Substitutions in a minibinder against UPF0125 protein EXR86_15120

Target sequence: MARIDFIEVEIAYAEPSKQYSAQLRVPVGTTVRGVIERARLGEHFPAIDLATNQVGIFGELRDLDALVRAGDRVEIYRPVQCDPKVARRLRGRRIK

Starting binder: SEELIRKMRQNFEIITNQFEDKKFRREARRIARKMLKNVGDIEKFIDLADELQDVALELLSPEKYAIAINNLEAVEGLVIQLLQ

Here is the predicted structure of the unmutated complex.
């Protein structure tokens, strides 16, 4: 009887007001793309578009077809906004 | 709040330890430690985040800068969540 080996990986994505991370069990041989698809982030974060978003593992850019390994942290990166300092101050003004 | 602090540390680890630039790692660690000490003071935290962004812009390639900013923004979101 063939057995399917699984590994545990983390996925992370952040927007300025909403940070997401989760652990997933995926089969050995799963790609970065496969991890992201299994996480179904598009339902909660419609701005995610793998045609334009860069992805990586522990801060290093990876192709969507790269294989993941046990313990990897898969990350989806947003394009840097034109003026992150202005956005940061606007978010901070909402704190009382 | 212990979980929020743990998540903040995880994001700072990505910023500070994943890049090979030794000067960036040293400066980013210095600033991140101050940021963690000041999560209760949003104005000080924002000033420190600006400083970290400036160091990243100066010392990192555009690709690594974008990664650093993504992780910094995640920390900012966690701080806002903590203070609300």
């Amino acid at each position: 009887m063939a057995r399917i080996d699984f590994i545990e990986v983390e996925i992370a994505y952040a927007e300025p007001s909403k940070q997401y991370s989760a652990q997933l069990r995926v089969p050995v041989g799963t790609t970065v793309r496969g991890v992201i698809e299994r996480a179904r982030l598009g339902e909660h974060f419609p701005a995610i578009d793998l045609a334009t978003n860069q992805v990586g593992i522990f801060g290093e850019l990876r192709d969507l077809d790269a294989l993941v390994r046990a313990g990897d942290r898969v990350e989806i990166y947003r394009p840097v906004q034109c003026d992150p300092k202005v956005a940061r101050r606007l978010r901070g003004r909402r704190i009382k | 709040s212990e979980e929020l602090i743990r998540k903040m540390r995880q994001n700072f680890e990505i910023i500070t330890n994943q890049f090979e630039d030794k000067k960036f790692r040293r400066e980013a660690r210095r600033i991140a430690r101050k940021m963690l000490k000041n999560v209760g003071d949003i104005e000080k935290f924002i000033d420190l985040a600006d400083e970290l962004q400036d160091v990243a812009l100066e010392l990192l390639s555009p690709e690594k800068y974008a990664i650093a900013i993504n992780n910094l923004e995640a920390v900012e979101g966690l701080v806002i969540q903590l203070l609300q």

All structures and outcomes here were computed predictions of the interface, not laboratory measurements.

1. For the N11S+E63F variant, the predicted strength of binding shrank. Binder N11, on helix 1, had only grazed target R73, while E63, on helix 4, had rested against target L61. Phenylalanine might seem a natural partner for leucine, but the variant could not be placed reliably on the target, so there were no new contacts to explain the loss. The starting design remained the baseline.

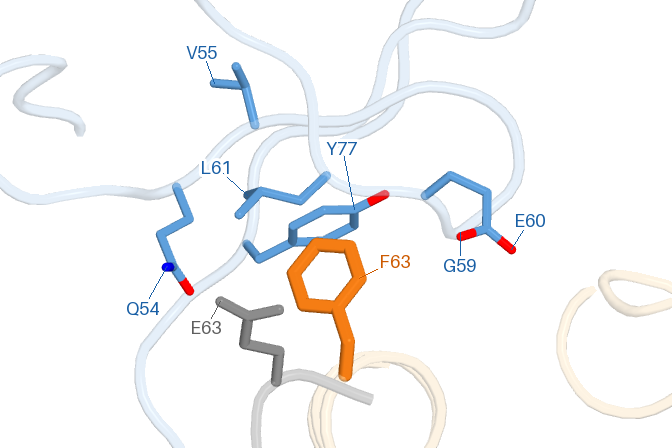
Binder E63F is shown near target Q54, L61 and Y77, with the old side chain gray, the new one orange and target residues blue. Dashes in these pictures mark polar contacts in a single prediction; the text follows the consensus of the predictions, so the two can differ.

2. What N70Y+L83Y+Q84W did to predicted binding was reduce it. Binder N70, on helix 4, had lain against target Y77 and R78 and hydrogen-bonded to the R78 backbone. The binder's last residues, L83 and Q84, had touched target I95. No dependable complex emerged; the larger aromatic side chains may have crowded either site. The baseline was unchanged.

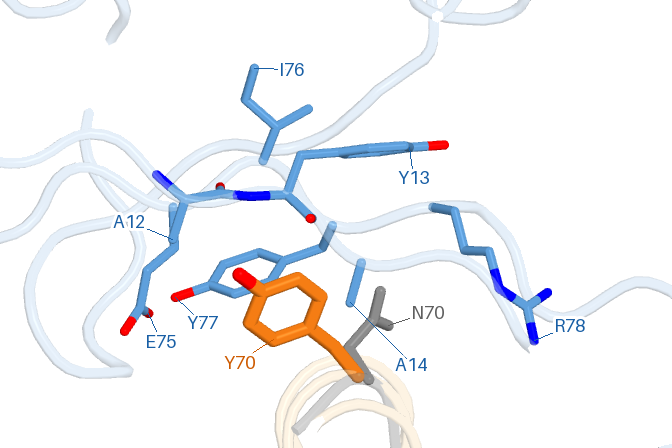
Binder N70Y is shown with target I76, Y77 and R78.

3. With K7R+N11H+E76D, the binder was predicted to grip the target worse. Binder K7 had brushed target Q19 and S21, and N11 had brushed target R73, whereas E76, on helix 4, had formed salt bridges with target R88 and R91. Aspartate kept the charge with less reach, but without a trustworthy structure the loss could not be traced to any one substitution. None was kept.

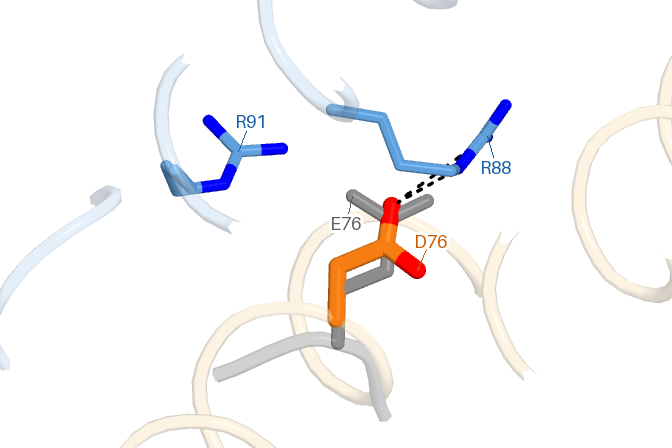
Binder E76D is shown with target R88 and R91.

4. Next came A66Q+E73Y, which greatly improved predicted binding. On helix 4, A66 had scarcely reached target V80; Q66 hydrogen-bonded to target Q54 and lay against target Y77 and R78. Binder position 73 exchanged a salt bridge with target R78 for packing against target E15, P16 and P84, plus a backbone hydrogen bond with target R91. Binder N71 and Q81 also gained hydrogen bonds, to target R73 and Q19 respectively. Both larger side chains probably filled unused space, and the pair entered the baseline.

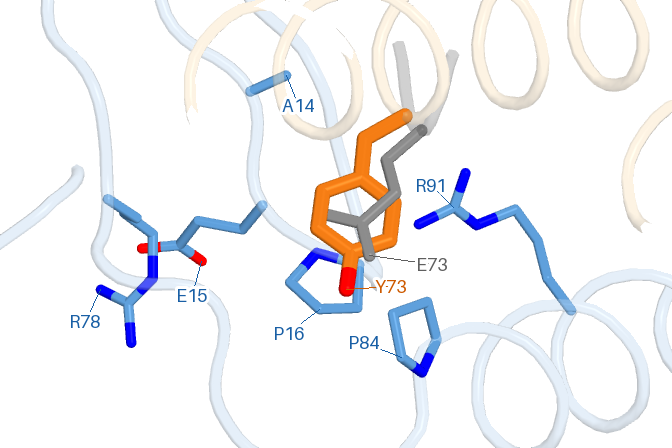
Binder E73Y is shown among target E15, P16, R78, P84 and R91.

5. The binder was altered by A74L+G77E, and its predicted grip was thereby tightened. Both helix 4 positions had made only glancing contact. Binder L74 now packed against target A14 and Q19, while E77 met target Q19 and formed a salt bridge with target R94. The added nonpolar surface and charge pairing seemed to outweigh the lost contacts of binder I14 with target R73 and binder Q81 with target Q19. Both substitutions were carried forward.

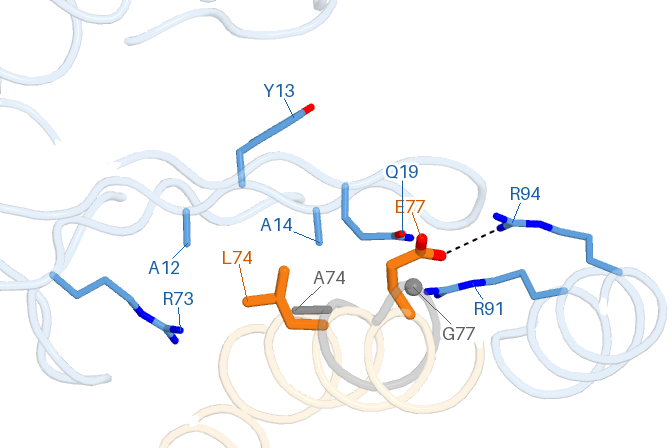
Binder A74L+G77E is shown with target A14, Q19 and R94.

6. The binding prediction for N11E+E77Y was a loss. Binder position 11 turned its hydrogen bond with target R73 into a salt bridge. The new tyrosine hydrogen-bonded to the target backbone from E15 to K18, but gave up the salt bridge with target R94. Binder N71 also lost its bond to target R73, and binder L74 left target Q19. The new contacts may have been worth less than those displaced, and the baseline stood.

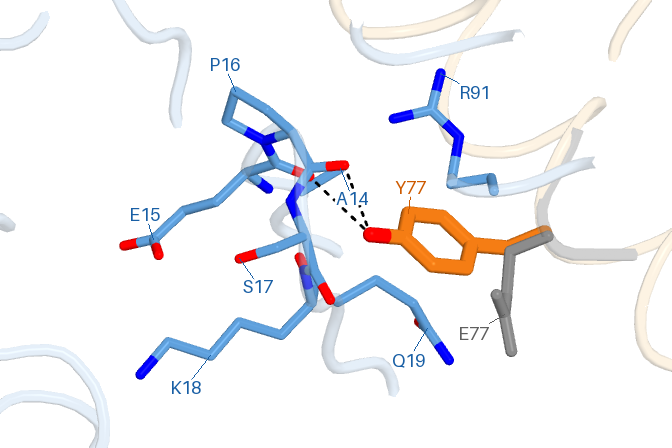
Binder E77Y is shown beside target A14 through Q19 and R91.

7. For the Y65F+Y73S variant, the predicted strength of binding shrank sharply. On helix 4, F65 rested on target V80 as the tyrosine had. Binder Y73, however, had covered target A14, E15, P16, P84 and R91, and serine only skimmed A14 and R91. Removal of that broad ring was the likelier cause, though it was not tested alone. Neither substitution was kept.

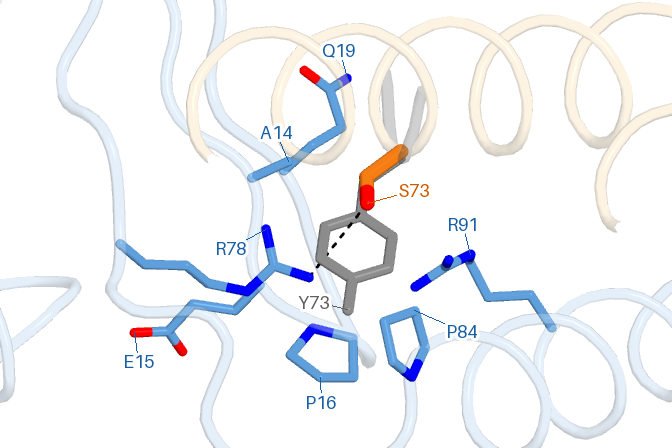
Binder Y73S is shown among target A14, E15, P16, P84 and R91.

8. What Q18Y+A49V did to predicted binding was reduce it severely. Binder Q18, on helix 1, had hydrogen-bonded to the backbone of target G59, and A49, on helix 3, had sat against target R88. Either site may have lacked room for a bulkier side chain, but the variant's placement was too uncertain to tell. The baseline stayed.

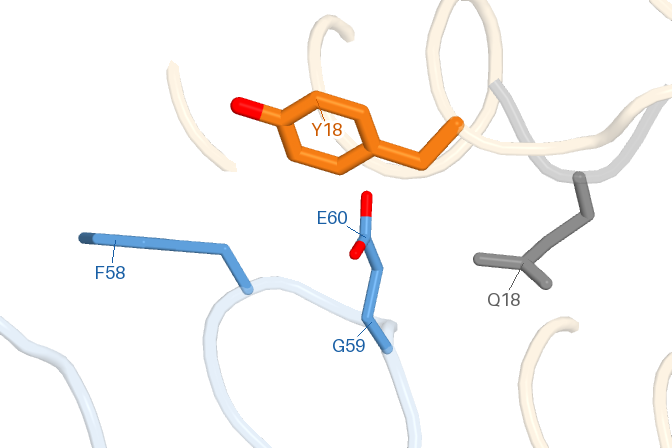
Binder Q18Y is shown near target F58, G59 and E60, with the variant laid onto the earlier design's pose.

9. With N11H+Y73F+E77Q, the binder was predicted to grip the target far worse. The substitutions replaced the asparagine bonded to target R73, removed the hydroxyl from the ring lying on target A14 through P16, and neutralized the partner of target R94. Weaker polar interactions were a plausible cause, although no reliable complex was available to confirm it. All three were discarded.

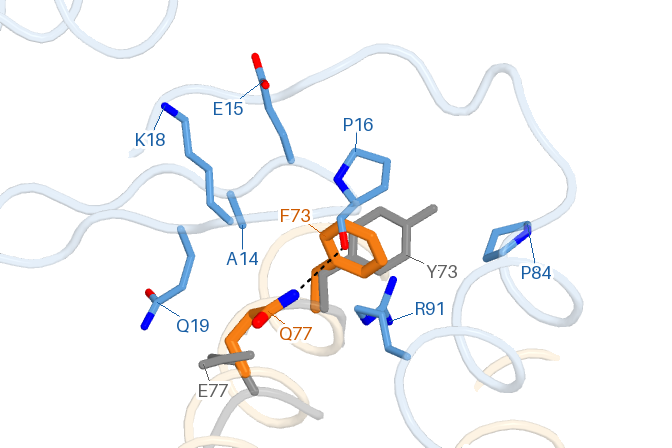
Binder Y73F+E77Q is shown with target E15, P16, Q19 and R91.

10. Next came S61D+Y65A, which greatly worsened predicted binding. Binder position 61, in a loop, made no lasting contact as either serine or aspartate. Binder Y65 had leaned on target V80, which alanine did not reach. Contacts from binder Q18, Q53 and I69 to target G59, K85 and P84, respectively, also disappeared. The missing ring offered the simpler explanation, though an effect on the loop remained possible. The baseline was retained.

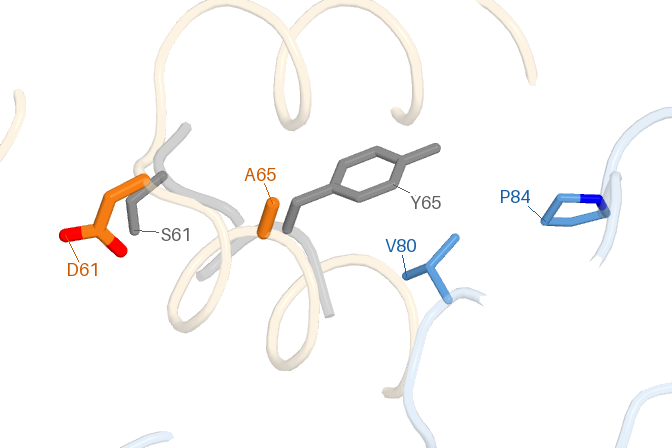
Binder S61D+Y65A is shown with target V80 and P84.

11. The binder was altered by E13D+N70T+E76D, and its modelled grip was thereby tightened. Binder position 13 stayed off the interface. Binder T70 still touched target Y77 but lost the bond to the target R78 backbone, and D76 kept its salt bridge with target R88 but not R91. Elsewhere, binder Q10 and Q66 gained packing against target F58 and Q54, respectively, and binder D47 paired with target R89. The shorter side chains may have allowed better seating, since their own contacts did not explain the gain. All three joined the baseline.

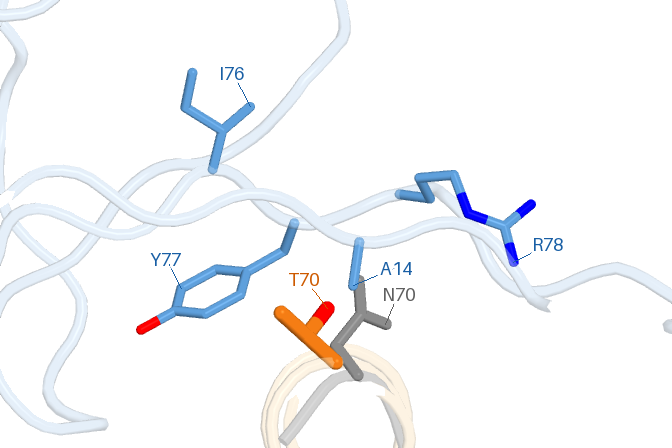
Binder N70T is shown with target A14, I76, Y77 and R78.

12. The binding prediction for Q66Y+T70V was a large loss. Binder Q66 had hydrogen-bonded to target Q54, and both original residues had touched target Y77. Tyrosine replaced a flexible amide with a rigid ring, while valine replaced threonine's hydroxyl with a methyl. This patch may prefer modestly sized polar groups, but no credible arrangement was found to support that inference. The pair was dropped.

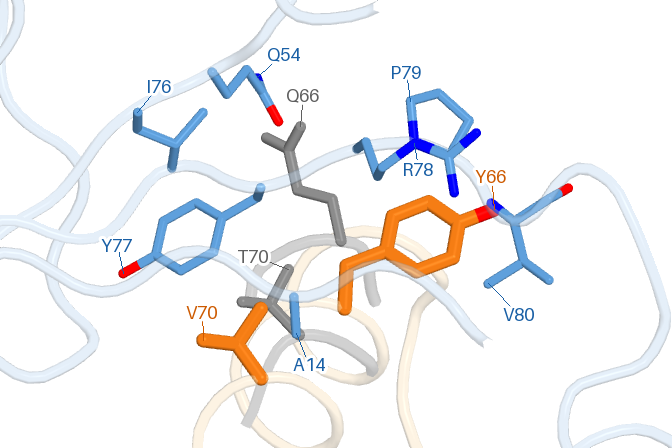
Binder Q66Y+T70V is shown near target Q54, Y77 and R78.

13. For the L59H+I69Q variant, the computed strength of binding fell steeply. Neither binder L59, on helix 3, nor I69, on helix 4, had held a persistent contact in this baseline. Histidine made none either, and Q69 only brushed target R78 through V80 and P84. Binder Q10, Q53 and Y73 lost contacts with target F58, K85 and D83, respectively. The effect appeared indirect, perhaps through altered packing between the binder's helices. The baseline held.

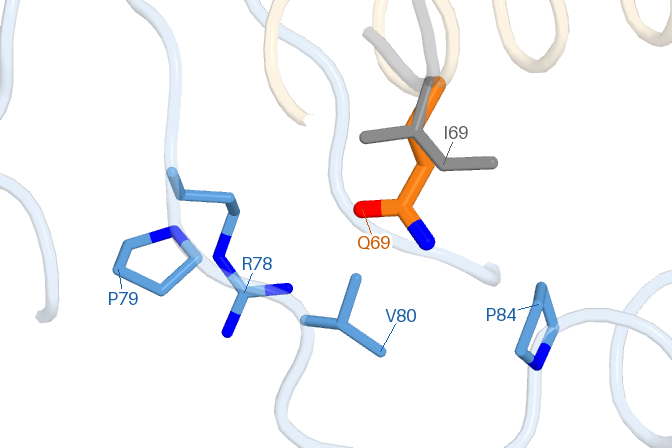
Binder I69Q is shown with target R78, P79, V80 and P84.

14. What I14T+N71Y+Y73W did to predicted binding was reduce it greatly. Binder I14 had packed against target F58, which threonine hardly reached. Binder Y71 kept the hydrogen bond to target R73 and added bonds to target E75 and the G59 backbone. Binder W73 still covered target A14 through P16 but lacked tyrosine's bond to target D83. Binder Q10 and Q18 also released target F58 and G59, so weakening at that loop may have outweighed the new bonds. Nothing was carried forward.

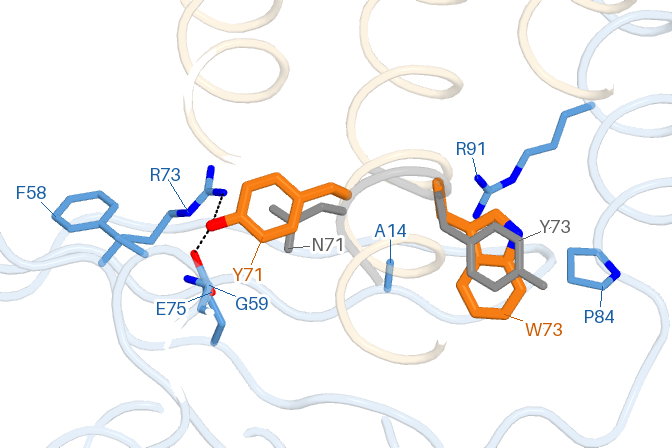
Binder N71Y+Y73W is shown among target A14, G59, R73, E75 and P84.

15. With Q53A+L57Y, the binder was predicted to grip the target about the same. On helix 3, Q53 had touched target K85 and hydrogen-bonded to target R88, whereas alanine touched only target P84. Binder L57 had made no regular contact, but tyrosine reached target D83 and P84. Gains and losses may have cancelled, and the baseline was left as it was.

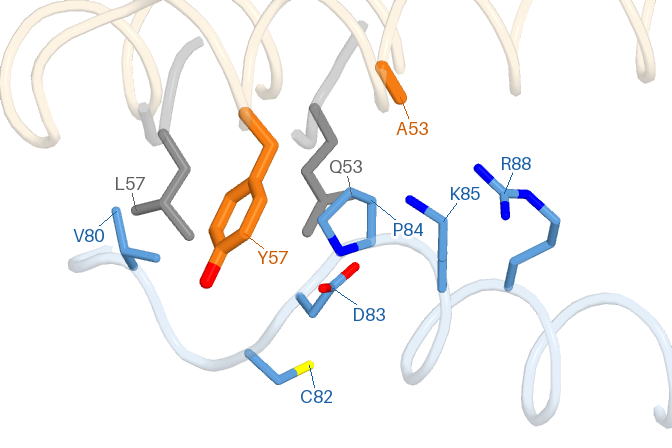
Binder Q53A+L57Y is shown with target D83, P84, K85 and R88.

16. Next came D50V+L74P, which severely worsened predicted binding. Binder D50, on helix 3, had formed salt bridges with target R88 and R89, and L74 had nestled against target A12 and A14. Valine removed the charge, and proline probably disrupted helix 4. With no dependable structure, their effects could not be separated, and both were discarded.

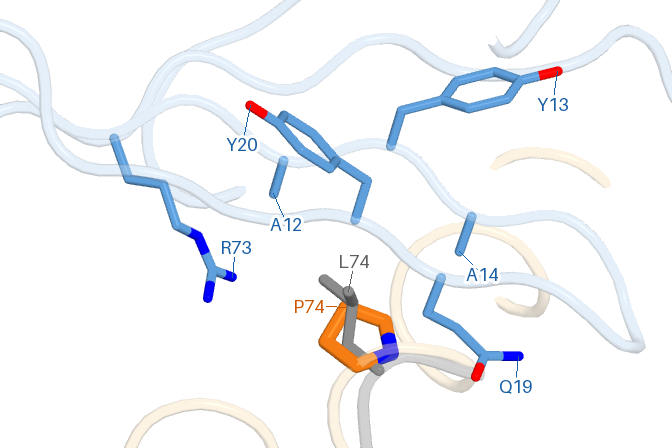
Binder L74P is shown near target A12, Y13 and A14, with the variant laid onto the earlier design's pose.

17. The binder was altered by L57Y+I69Q, and its predicted grip was thereby tightened. Neither original residue had consistently touched the target. Binder Y57 now spread across target V80, C82, D83 and P84, while Q69 just grazed target R78. The binder shifted: its I46 moved from target R88 and R89 to R93 and I95, and its D47 switched from target R89 to R93. The tyrosine's packing plausibly helped, with binder Q53 retained this time, but neither substitution was isolated. Both were kept.

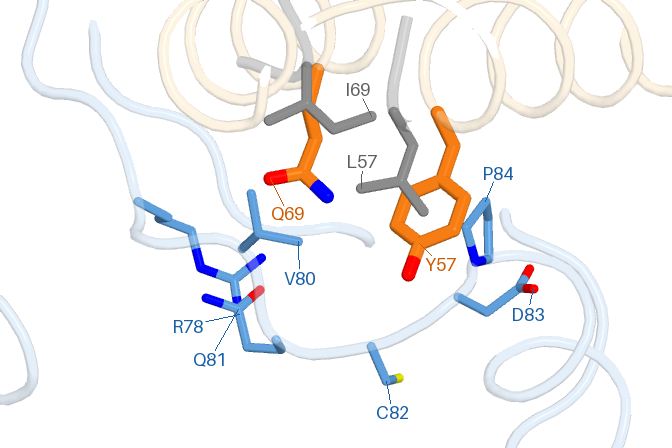
Binder L57Y+I69Q is shown with target R78, V80, C82, D83 and P84.

The best design was variant 17, which carried E13D+L57Y+A66Q+I69Q+N70T+E73Y+A74L+E76D+G77E. Its interface was modelled with confidence, and it was predicted to bind far better than the starting design.

Final binder: SEELIRKMRQNFDIITNQFEDKKFRREARRIARKMLKNVGDIEKFIDLADELQDVAYELLSPEKYQIAQTNLYLVDELVIQLLQ

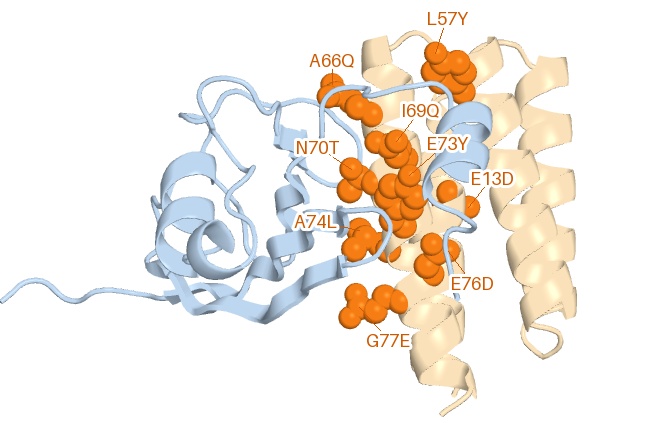
The whole final complex is shown with the target pale blue, the binder pale orange and the side chains that differ from the start as orange spheres.

The predictions favored a binder whose helix 4 combined broad packing with a few polar anchors. They preferred tyrosine at binder position 73, over target A14 through P16, and leucine at 74, against target A12 and A14. Around target Y77 they favored binder I67, a compact T70, and Q66 with its hydrogen bond to target Q54. Binder Y65 supplied a ring against target V80. Glutamate was preferred at binder position 77, although it finally lay against target Q19 without its earlier salt bridge.

On helix 3, the favored design placed Y57 over the target stretch from V80 to P84. Acidic binder residues D47, D50 and D54, with D76 from helix 4, met the target's basic K85, R88, R93 and R94, while binder I46 and I80 gave target I95 nonpolar partners. On helix 1, I14 packed against target F58, and the amides of binder N11 and Q18 bonded to target R73 and the G59 backbone.

The predictions disfavored variants that removed the ring at binder position 65, replaced Y73, put aromatic bulk at 18, 66, 70 or 71, or combined loss of D50 with a proline in helix 4. Because substitutions always came in groups, these preferences remained inferences. Extra hydrogen bonds did not improve predicted binding in the variants that put tyrosine at 71 or 77, where established contacts were lost as well.